Our starting design was an antibody Fv set against the bacterial ribonuclease VapC.

The target sequence: MTFLLDTNVISEGFRRFPDHNVIDWLDEVPEESTFISAVTVGEVRKGIEKLPLGRRRRNLEVWLVESLVPRFEGRILAVDAAVADLWGRTLAACQANGRPVDPIDTQIGATALCYELTLATRNLADFAPMGVELFNPWGVEA

The starting design: VH: QITLKESGPTLVKPTQTLTLTCTFSGFRLDLWAVQISWIRQPPGKALEWLALIDFLSFTYNNPSLKSRLTVTKDTSKNQVVLTMTNMDPVDTATYYCARGNLGFGASYWGQGTLVTVSS VL: DIQMTQSPSSLSTSVGDRVTITCRASQGISKYVAWYQQKPGKAPKLLIYEASILQSGVASRFSGSGSGTDFTFTISSLQPEDVATYFCQQLYSDPHTFGQGTKLEIK

Predicted structure:
Amino acid sequence: MTFLLDTNVISEGFRRFPDHNVIDWLDEVPEESTFISAVTVGEVRKGIEKLPLGRRRRNLEVWLVESLVPRFEGRILAVDAAVADLWGRTLAACQANGRPVDPIDTQIGATALCYELTLATRNLADFAPMGVELFNPWGVEA
Amino acid sequence: QITLKESGPTLVKPTQTLTLTCTFSGFRLDLWAVQISWIRQPPGKALEWLALIDFLSFTYNNPSLKSRLTVTKDTSKNQVVLTMTNMDPVDTATYYCARGNLGFGASYWGQGTLVTVSS
Amino acid sequence: DIQMTQSPSSLSTSVGDRVTITCRASQGISKYVAWYQQKPGKAPKLLIYEASILQSGVASRFSGSGSGTDFTFTISSLQPEDVATYFCQQLYSDPHTFGQGTKLEIK
């Protein structure tokens, strides 16, 4: 089974007290079976840019450039024409059904659909209208 | 297969600086919530947590020793280095490096290295 | 610093017996306790983390429970290979303090 990792899965890795189910799953899943969207790289950079200047921000900048991006070389999926076409179709279908979706989330969802990946995310409800295969590594349904 | 090994001097004179290297394999210290901790155990006594360095290069030192401790990493060599200044005979202990996830216990340990501090 | 008071300090019991070891934290630490086994001349081995979660590859006879300040570690049926010293550790705040240990022997 192959996974597209949503940004919140990536971000769990630098919480002080990360959810043990997420960390255990990340340790168990084969690294070669995991992918990220180029949009996730952008979201991570955006989050770093919002931090005040200081050691934590500098360390996260180094981590993004020297660790995350190189580690996923060959497994960072662009929003190319095929993904963008599916994004447009997906967004329009969700809007027509009265199900508002975020355009950034829809790009991630369309990437997962285009590459036939299971989307690993905490935000199942945000992606449910898109018909993408979902997995919640937190393991909790309220 | 995850392994860790401590290396460095086994005999140190009082006031000298101790430098220990933890060399590891089977994982990277730069991606997920992985951390390397330094822990010591005086002969016949309890374990004492010294410091850690995480995947973001943040360091957390035991407050009672914080001015004496420095932890650094070299990801190209798969190494974490502990430096401890102003050694004293009470610092005689087995020194371990260990890997865990942030907020969890240490699931992988080196074999330890005994450091004796004597004049 | 958060002190971890472990009891008993030593215990001698028979193969097949149920073993119970406790740790008390000097202040609330939620579920952030780990339990380790250490055999003479060896590094500690993690058995339990987050008070109750069994580490991968650890035998199911080991278990843990508790939250807040009072934590319990249990071996349901003691085996000869379980002779060791057992430590708790809190991971709630720096420094990540250990208990003083419980030496377990077979009589």

Residues are numbered sequentially along each chain. Every structure and binding outcome here was computed, not measured.

The Fv sat on a mostly helical surface. Heavy W32 nestled among the target's L5, I10, L26 and F72, while heavy F55 and L56 lay against target F14 and W63. Heavy R99 formed a salt bridge with target D27. On the light chain, Y32 met the target's loop residue F17, and Y49, E50 and I53 gathered around target H20.

## Heavy G103E

In our first mutant, heavy G103E, predicted recognition of the target was poorer than in the parent sequence. This CDR-H3 glycine had just grazed target R16 and F17, and the mutant could not be placed reliably. A glutamate near an arginine sounds attractive, but there may have been no room for a side chain.

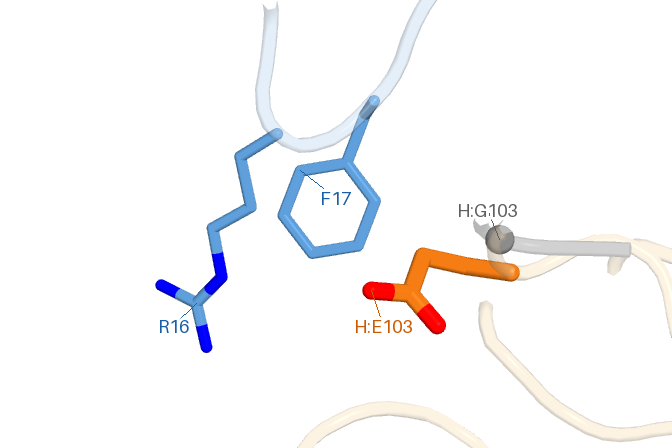
Heavy G103E beside target R16 and F17, with the old side chain in gray, the new one in orange and target residues in blue. Only one of the repeated predictions is pictured each time, with dashes for its possible hydrogen bonds; the text follows the consensus of the predictions, so the two can differ.

## Light Y32L

In silico, the affinity of the light Y32L mutant declined relative to the parent sequence. The tyrosine had rested against target F17, and with leucine no dependable binding position emerged. Since leucine is also hydrophobic, the ring's shape and reach probably mattered.

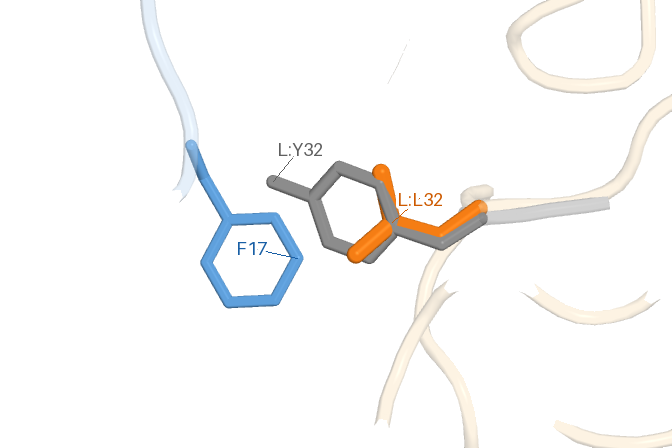
Light Y32L, overlaid on the parent's pose, with target F17.

## Heavy S57F/R99I/L102I, light Y49F

Heavy S57F/R99I/L102I with light Y49F was predicted to render the binder far less potent. Heavy S57 had brushed target R55 and N59, and heavy L102 had leaned on target R16. The mutant's placement was uncertain, but heavy I99 could not keep the salt bridge to target D27, nor light F49 the hydroxyl for bonding to target D24. Both losses are plausible causes, though neither was isolated.

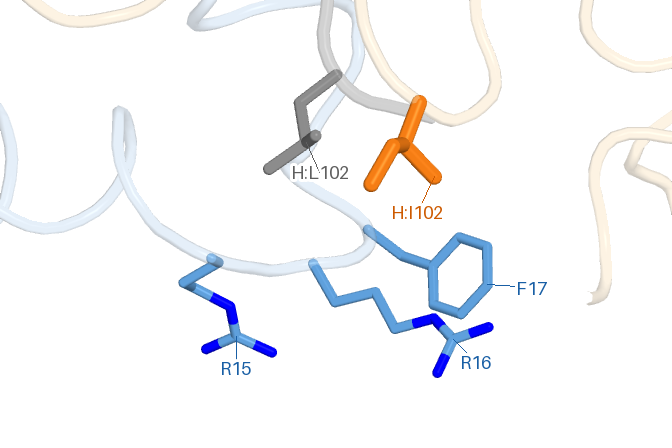
Heavy L102I, overlaid on the parent's pose, with target R15, R16 and F17.

## Heavy N101E

When heavy N101E was introduced, the modelled complex was weaker. The asparagine had touched target I23 and hydrogen-bonded to target D27. We got no trustworthy geometry for the glutamate, but a negative charge beside that aspartate would likely be repelled.

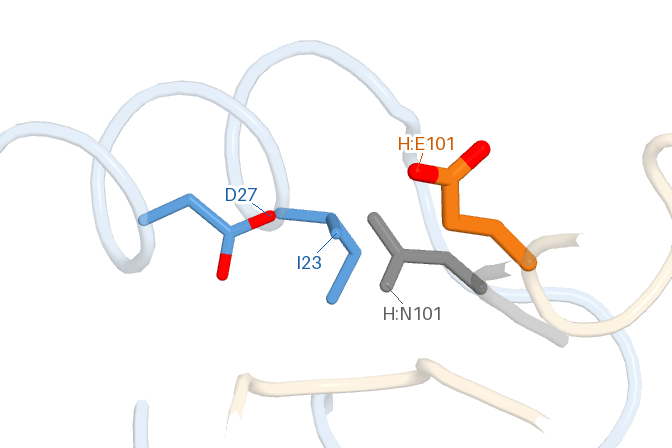
Heavy N101E with target I23 and D27.

## Heavy F58Y

With heavy F58Y, predicted recognition improved, and this mutant became the parent sequence. In CDR-H2, the phenylalanine had lain against target R55 and R56, whereas the tyrosine only skimmed R55 and N59. Nearby, heavy L56 gained packing against target N59 and lost it against F14. These contacts did not clearly explain the gain.

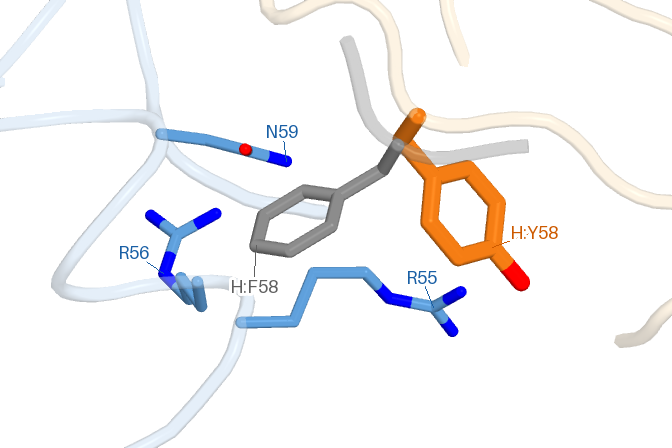
Heavy F58Y with target R55, R56 and N59.

## Heavy Y58D/F104M

The computed affinity of heavy Y58D/F104M improved over the parent sequence, and both mutations were carried forward. In place of the tyrosine's glancing contact, the aspartate made salt bridges with target R55 and R56 and a hydrogen bond to N59. At heavy 104, methionine kept the contact with target H20 but let go of I23 in this model. An acid suits that basic patch, although we cannot divide the credit between the mutations.

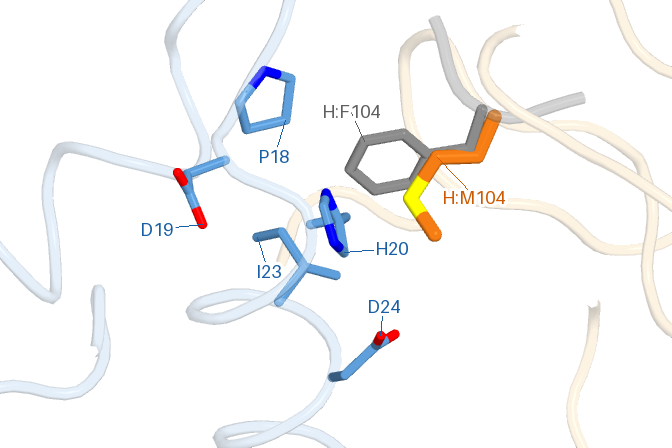
Heavy F104M with target P18, D19, H20, I23 and D24.

## Heavy R28P

Heavy R28P left the binder's predicted potency about the same, so the parent sequence stayed. Proline kept the packing against target R71 while removing a positive charge close to it. Apparently that repulsion had cost little.

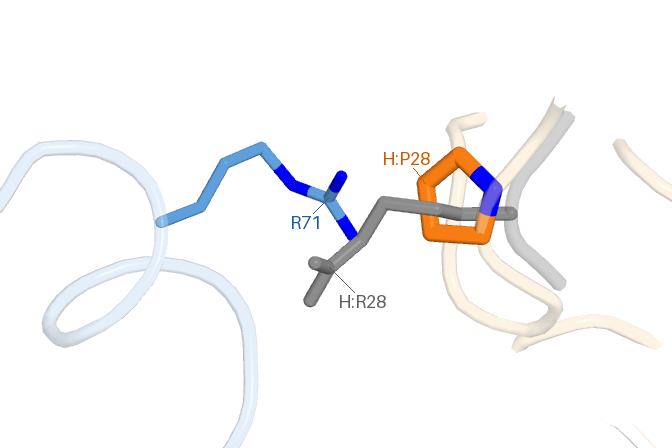
Heavy R28P with target R71.

## Heavy W32Y/F55K/L56D, light Y32N

With heavy W32Y/F55K/L56D and light Y32N, the predicted complex was far weaker. The original heavy residues had covered hydrophobic target side chains including I10, F14, L60, W63 and F72, and light Y32 had covered F17. No convincing arrangement emerged for the mutant. Shrinking aromatic residues and bringing charges onto a greasy surface probably undermined the interface.

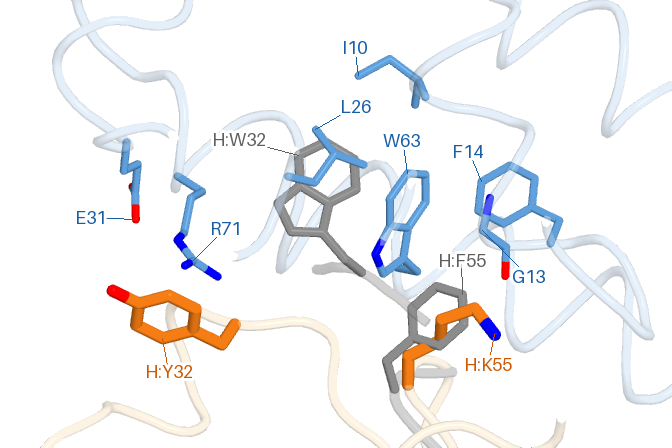
Heavy W32Y/F55K, overlaid on the parent's pose, with target residues including I10, G13, F14, L26 and W63.

## Heavy N101S, light E50I

For heavy N101S with light E50I, predicted recognition roughly equalled that of the parent sequence, and neither was kept. The serine lost the hydrogen bond to target D27 and hardly reached I23. The isoleucine traded a hydrogen bond to target H20 for packing against it. Neither bond seemed essential, though the effects could have cancelled. This suggests that the earlier heavy N101E suffered more from its charge than from a missing bond.

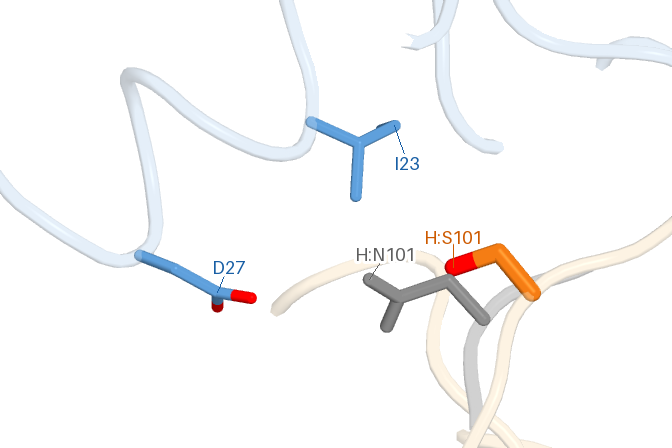
Heavy N101S with target I23 and D27.

## Heavy L102P

In silico, heavy L102P improved affinity, and it joined the parent sequence. Leucine and proline both sat against target P18, and heavy A33 lost its contact with target I23, so the contacts offered no explanation. Proline restricts the backbone and may have held CDR-H3 in a suitable shape.

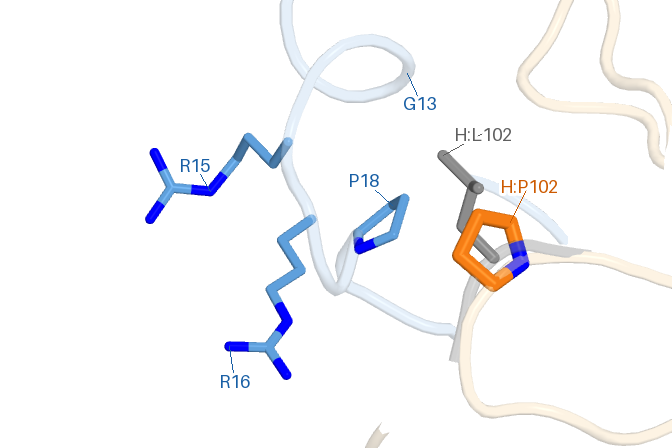
Heavy L102P with target G13, R15, R16 and P18.

## Heavy L31M, light L91N

Heavy L31M with light L91N made the binder neither more nor less potent in the predictions, and the parent sequence stood. Heavy L31 had fitted against target W63, L68 and R71, while the methionine only brushed D27 and R71. Light 91 stayed at the fringe of target F17. The looser packing carried no evident net cost.

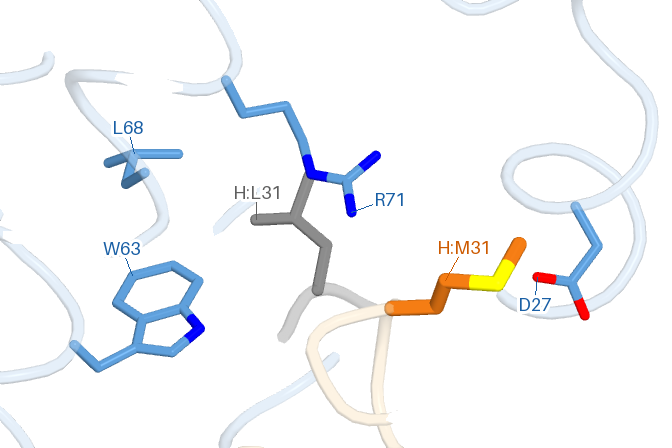
Heavy L31M with target D27, W63, L68 and R71.

## Heavy R28S/S57D, light I53T/L91V

When heavy R28S/S57D and light I53T/L91V were introduced, the modelled complex was weaker. Heavy S28 no longer held target R71, and light T53 fell away from target H20. Heavy 57 and light 91 remained marginal, near target N59 and F17 respectively. The lost packing may have been responsible, but contacts also shifted along CDR-H1.

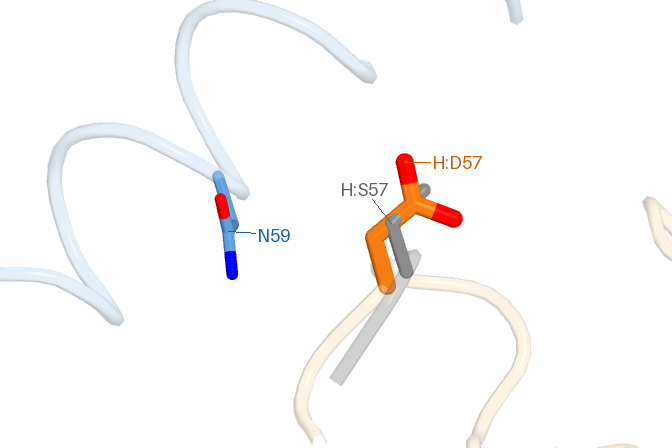
Heavy S57D with target N59.

## Heavy R28P/L31M/V34R/D58F

In the heavy R28P/L31M/V34R/D58F mutant, predicted recognition improved, and all four mutations entered the parent sequence. Heavy V34 had made no steady contact, but arginine reached target D27 to form a salt bridge. Heavy P28 still touched target R71, and heavy M31 met W63, L68 and R71. Heavy F58 exchanged the aspartate's polar bonds for packing along target R55, R56 and N59.

The new salt bridge is a tempting explanation, since earlier mutants carrying R28P or L31M had changed little. But V34R was never tried alone.

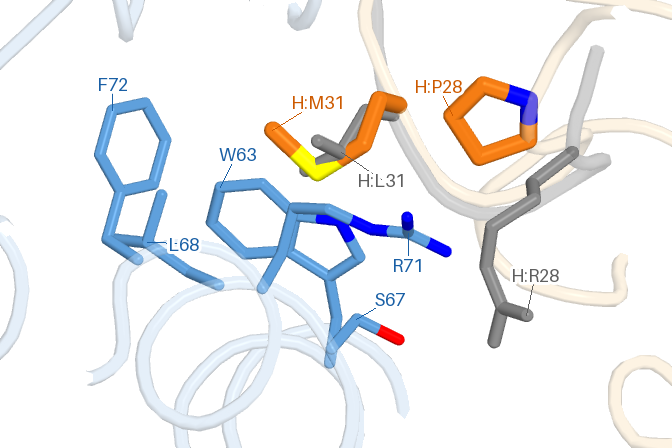
Heavy R28P/L31M with target W63, S67, L68, R71 and F72.

## Heavy F58H, light Y32A/Y49N/S93Y

The computed affinity of heavy F58H with light Y32A/Y49N/S93Y fell far below that of the parent sequence. The histidine stayed against target R55 and hydrogen-bonded to N59. The light chain, however, lost Y32's contact with target F17, Y49's hold on H20 and D24, and S93's faint touch on R16. Removing those tyrosines was the likeliest cause, though this mutant could not establish it.

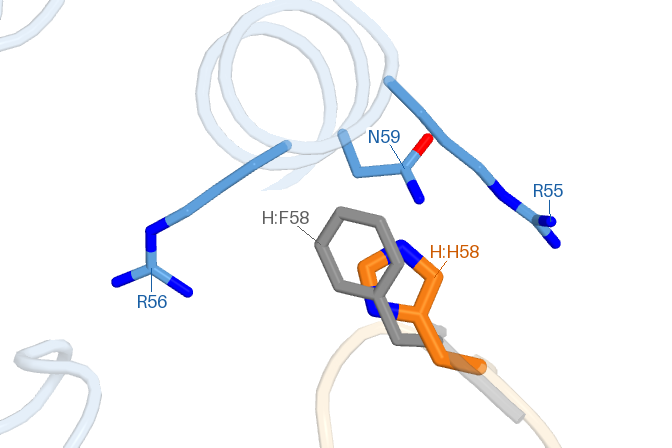
Heavy F58H with target R55, R56 and N59.

## Heavy W32M/F58D, light Y32A/I53L

Heavy W32M/F58D with light Y32A/I53L was predicted to leave the binder far less potent. Heavy M32 kept target I10 but gave up L5, L26 and F72 for G13 and W63. Light A32 and L53 lost hold of target F17 and H20. Heavy D58 recovered its salt bridge to target R55 and hydrogen bond to N59, which apparently could not make up for the packing lost elsewhere.

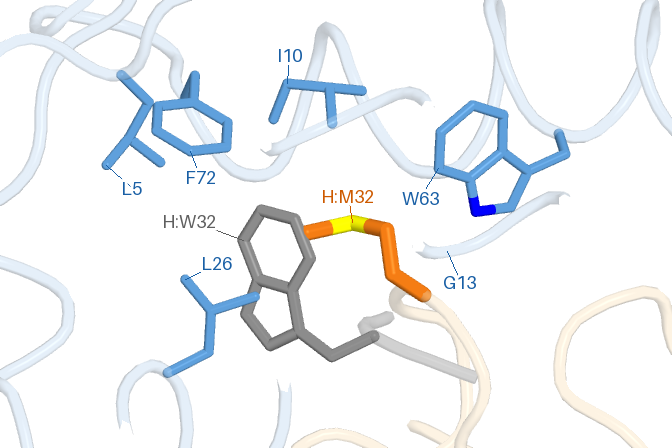
Heavy W32M with target L5, I10, G13, L26, W63 and F72.

## The design and the target's preferences

The best design in the series was heavy R28P/L31M/V34R/L102P/F104M, with heavy 58 back at phenylalanine and the light chain unchanged. Its predicted binding was far better than the starting design's, and its interface was modelled with confidence.

Its sequence: VH: QITLKESGPTLVKPTQTLTLTCTFSGFPLDMWARQISWIRQPPGKALEWLALIDFLSFTYNNPSLKSRLTVTKDTSKNQVVLTMTNMDPVDTATYYCARGNPGMGASYWGQGTLVTVSS VL: DIQMTQSPSSLSTSVGDRVTITCRASQGISKYVAWYQQKPGKAPKLLIYEASILQSGVASRFSGSGSGTDFTFTISSLQPEDVATYFCQQLYSDPHTFGQGTKLEIK

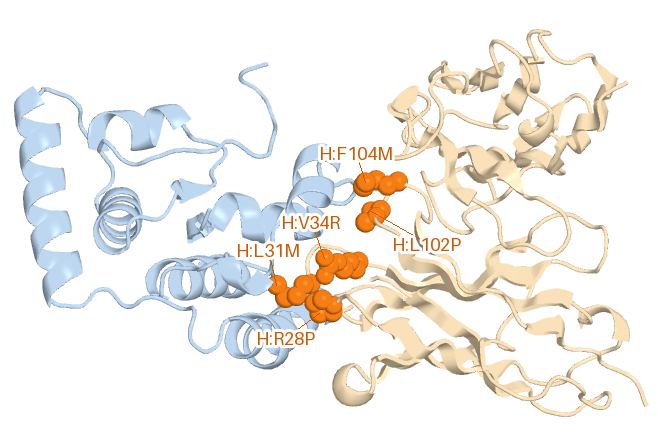
The whole final complex, with the target in pale blue, the binder in pale orange and side chains that differ from the start as orange spheres.

So what did this target want? The predictions favored keeping large hydrophobic side chains on its helices: tryptophan at heavy 32, with heavy F55 and L56 alongside. They also favored light Y32 against target F17 and light Y49 against target H20 and D24. Of these, only light Y32 was tested alone.

Near target D27, they favored designs with arginines at heavy 34 and 99 and a neutral residue at heavy 101. Proline was preferred to leucine at heavy 102. Heavy 58 was more permissive, with tyrosine, aspartate and phenylalanine each appearing in an improved mutant.

They argued against glutamate at heavy 101 or 103, against charges on the hydrophobic patch, and against trading the aromatic anchors for smaller side chains.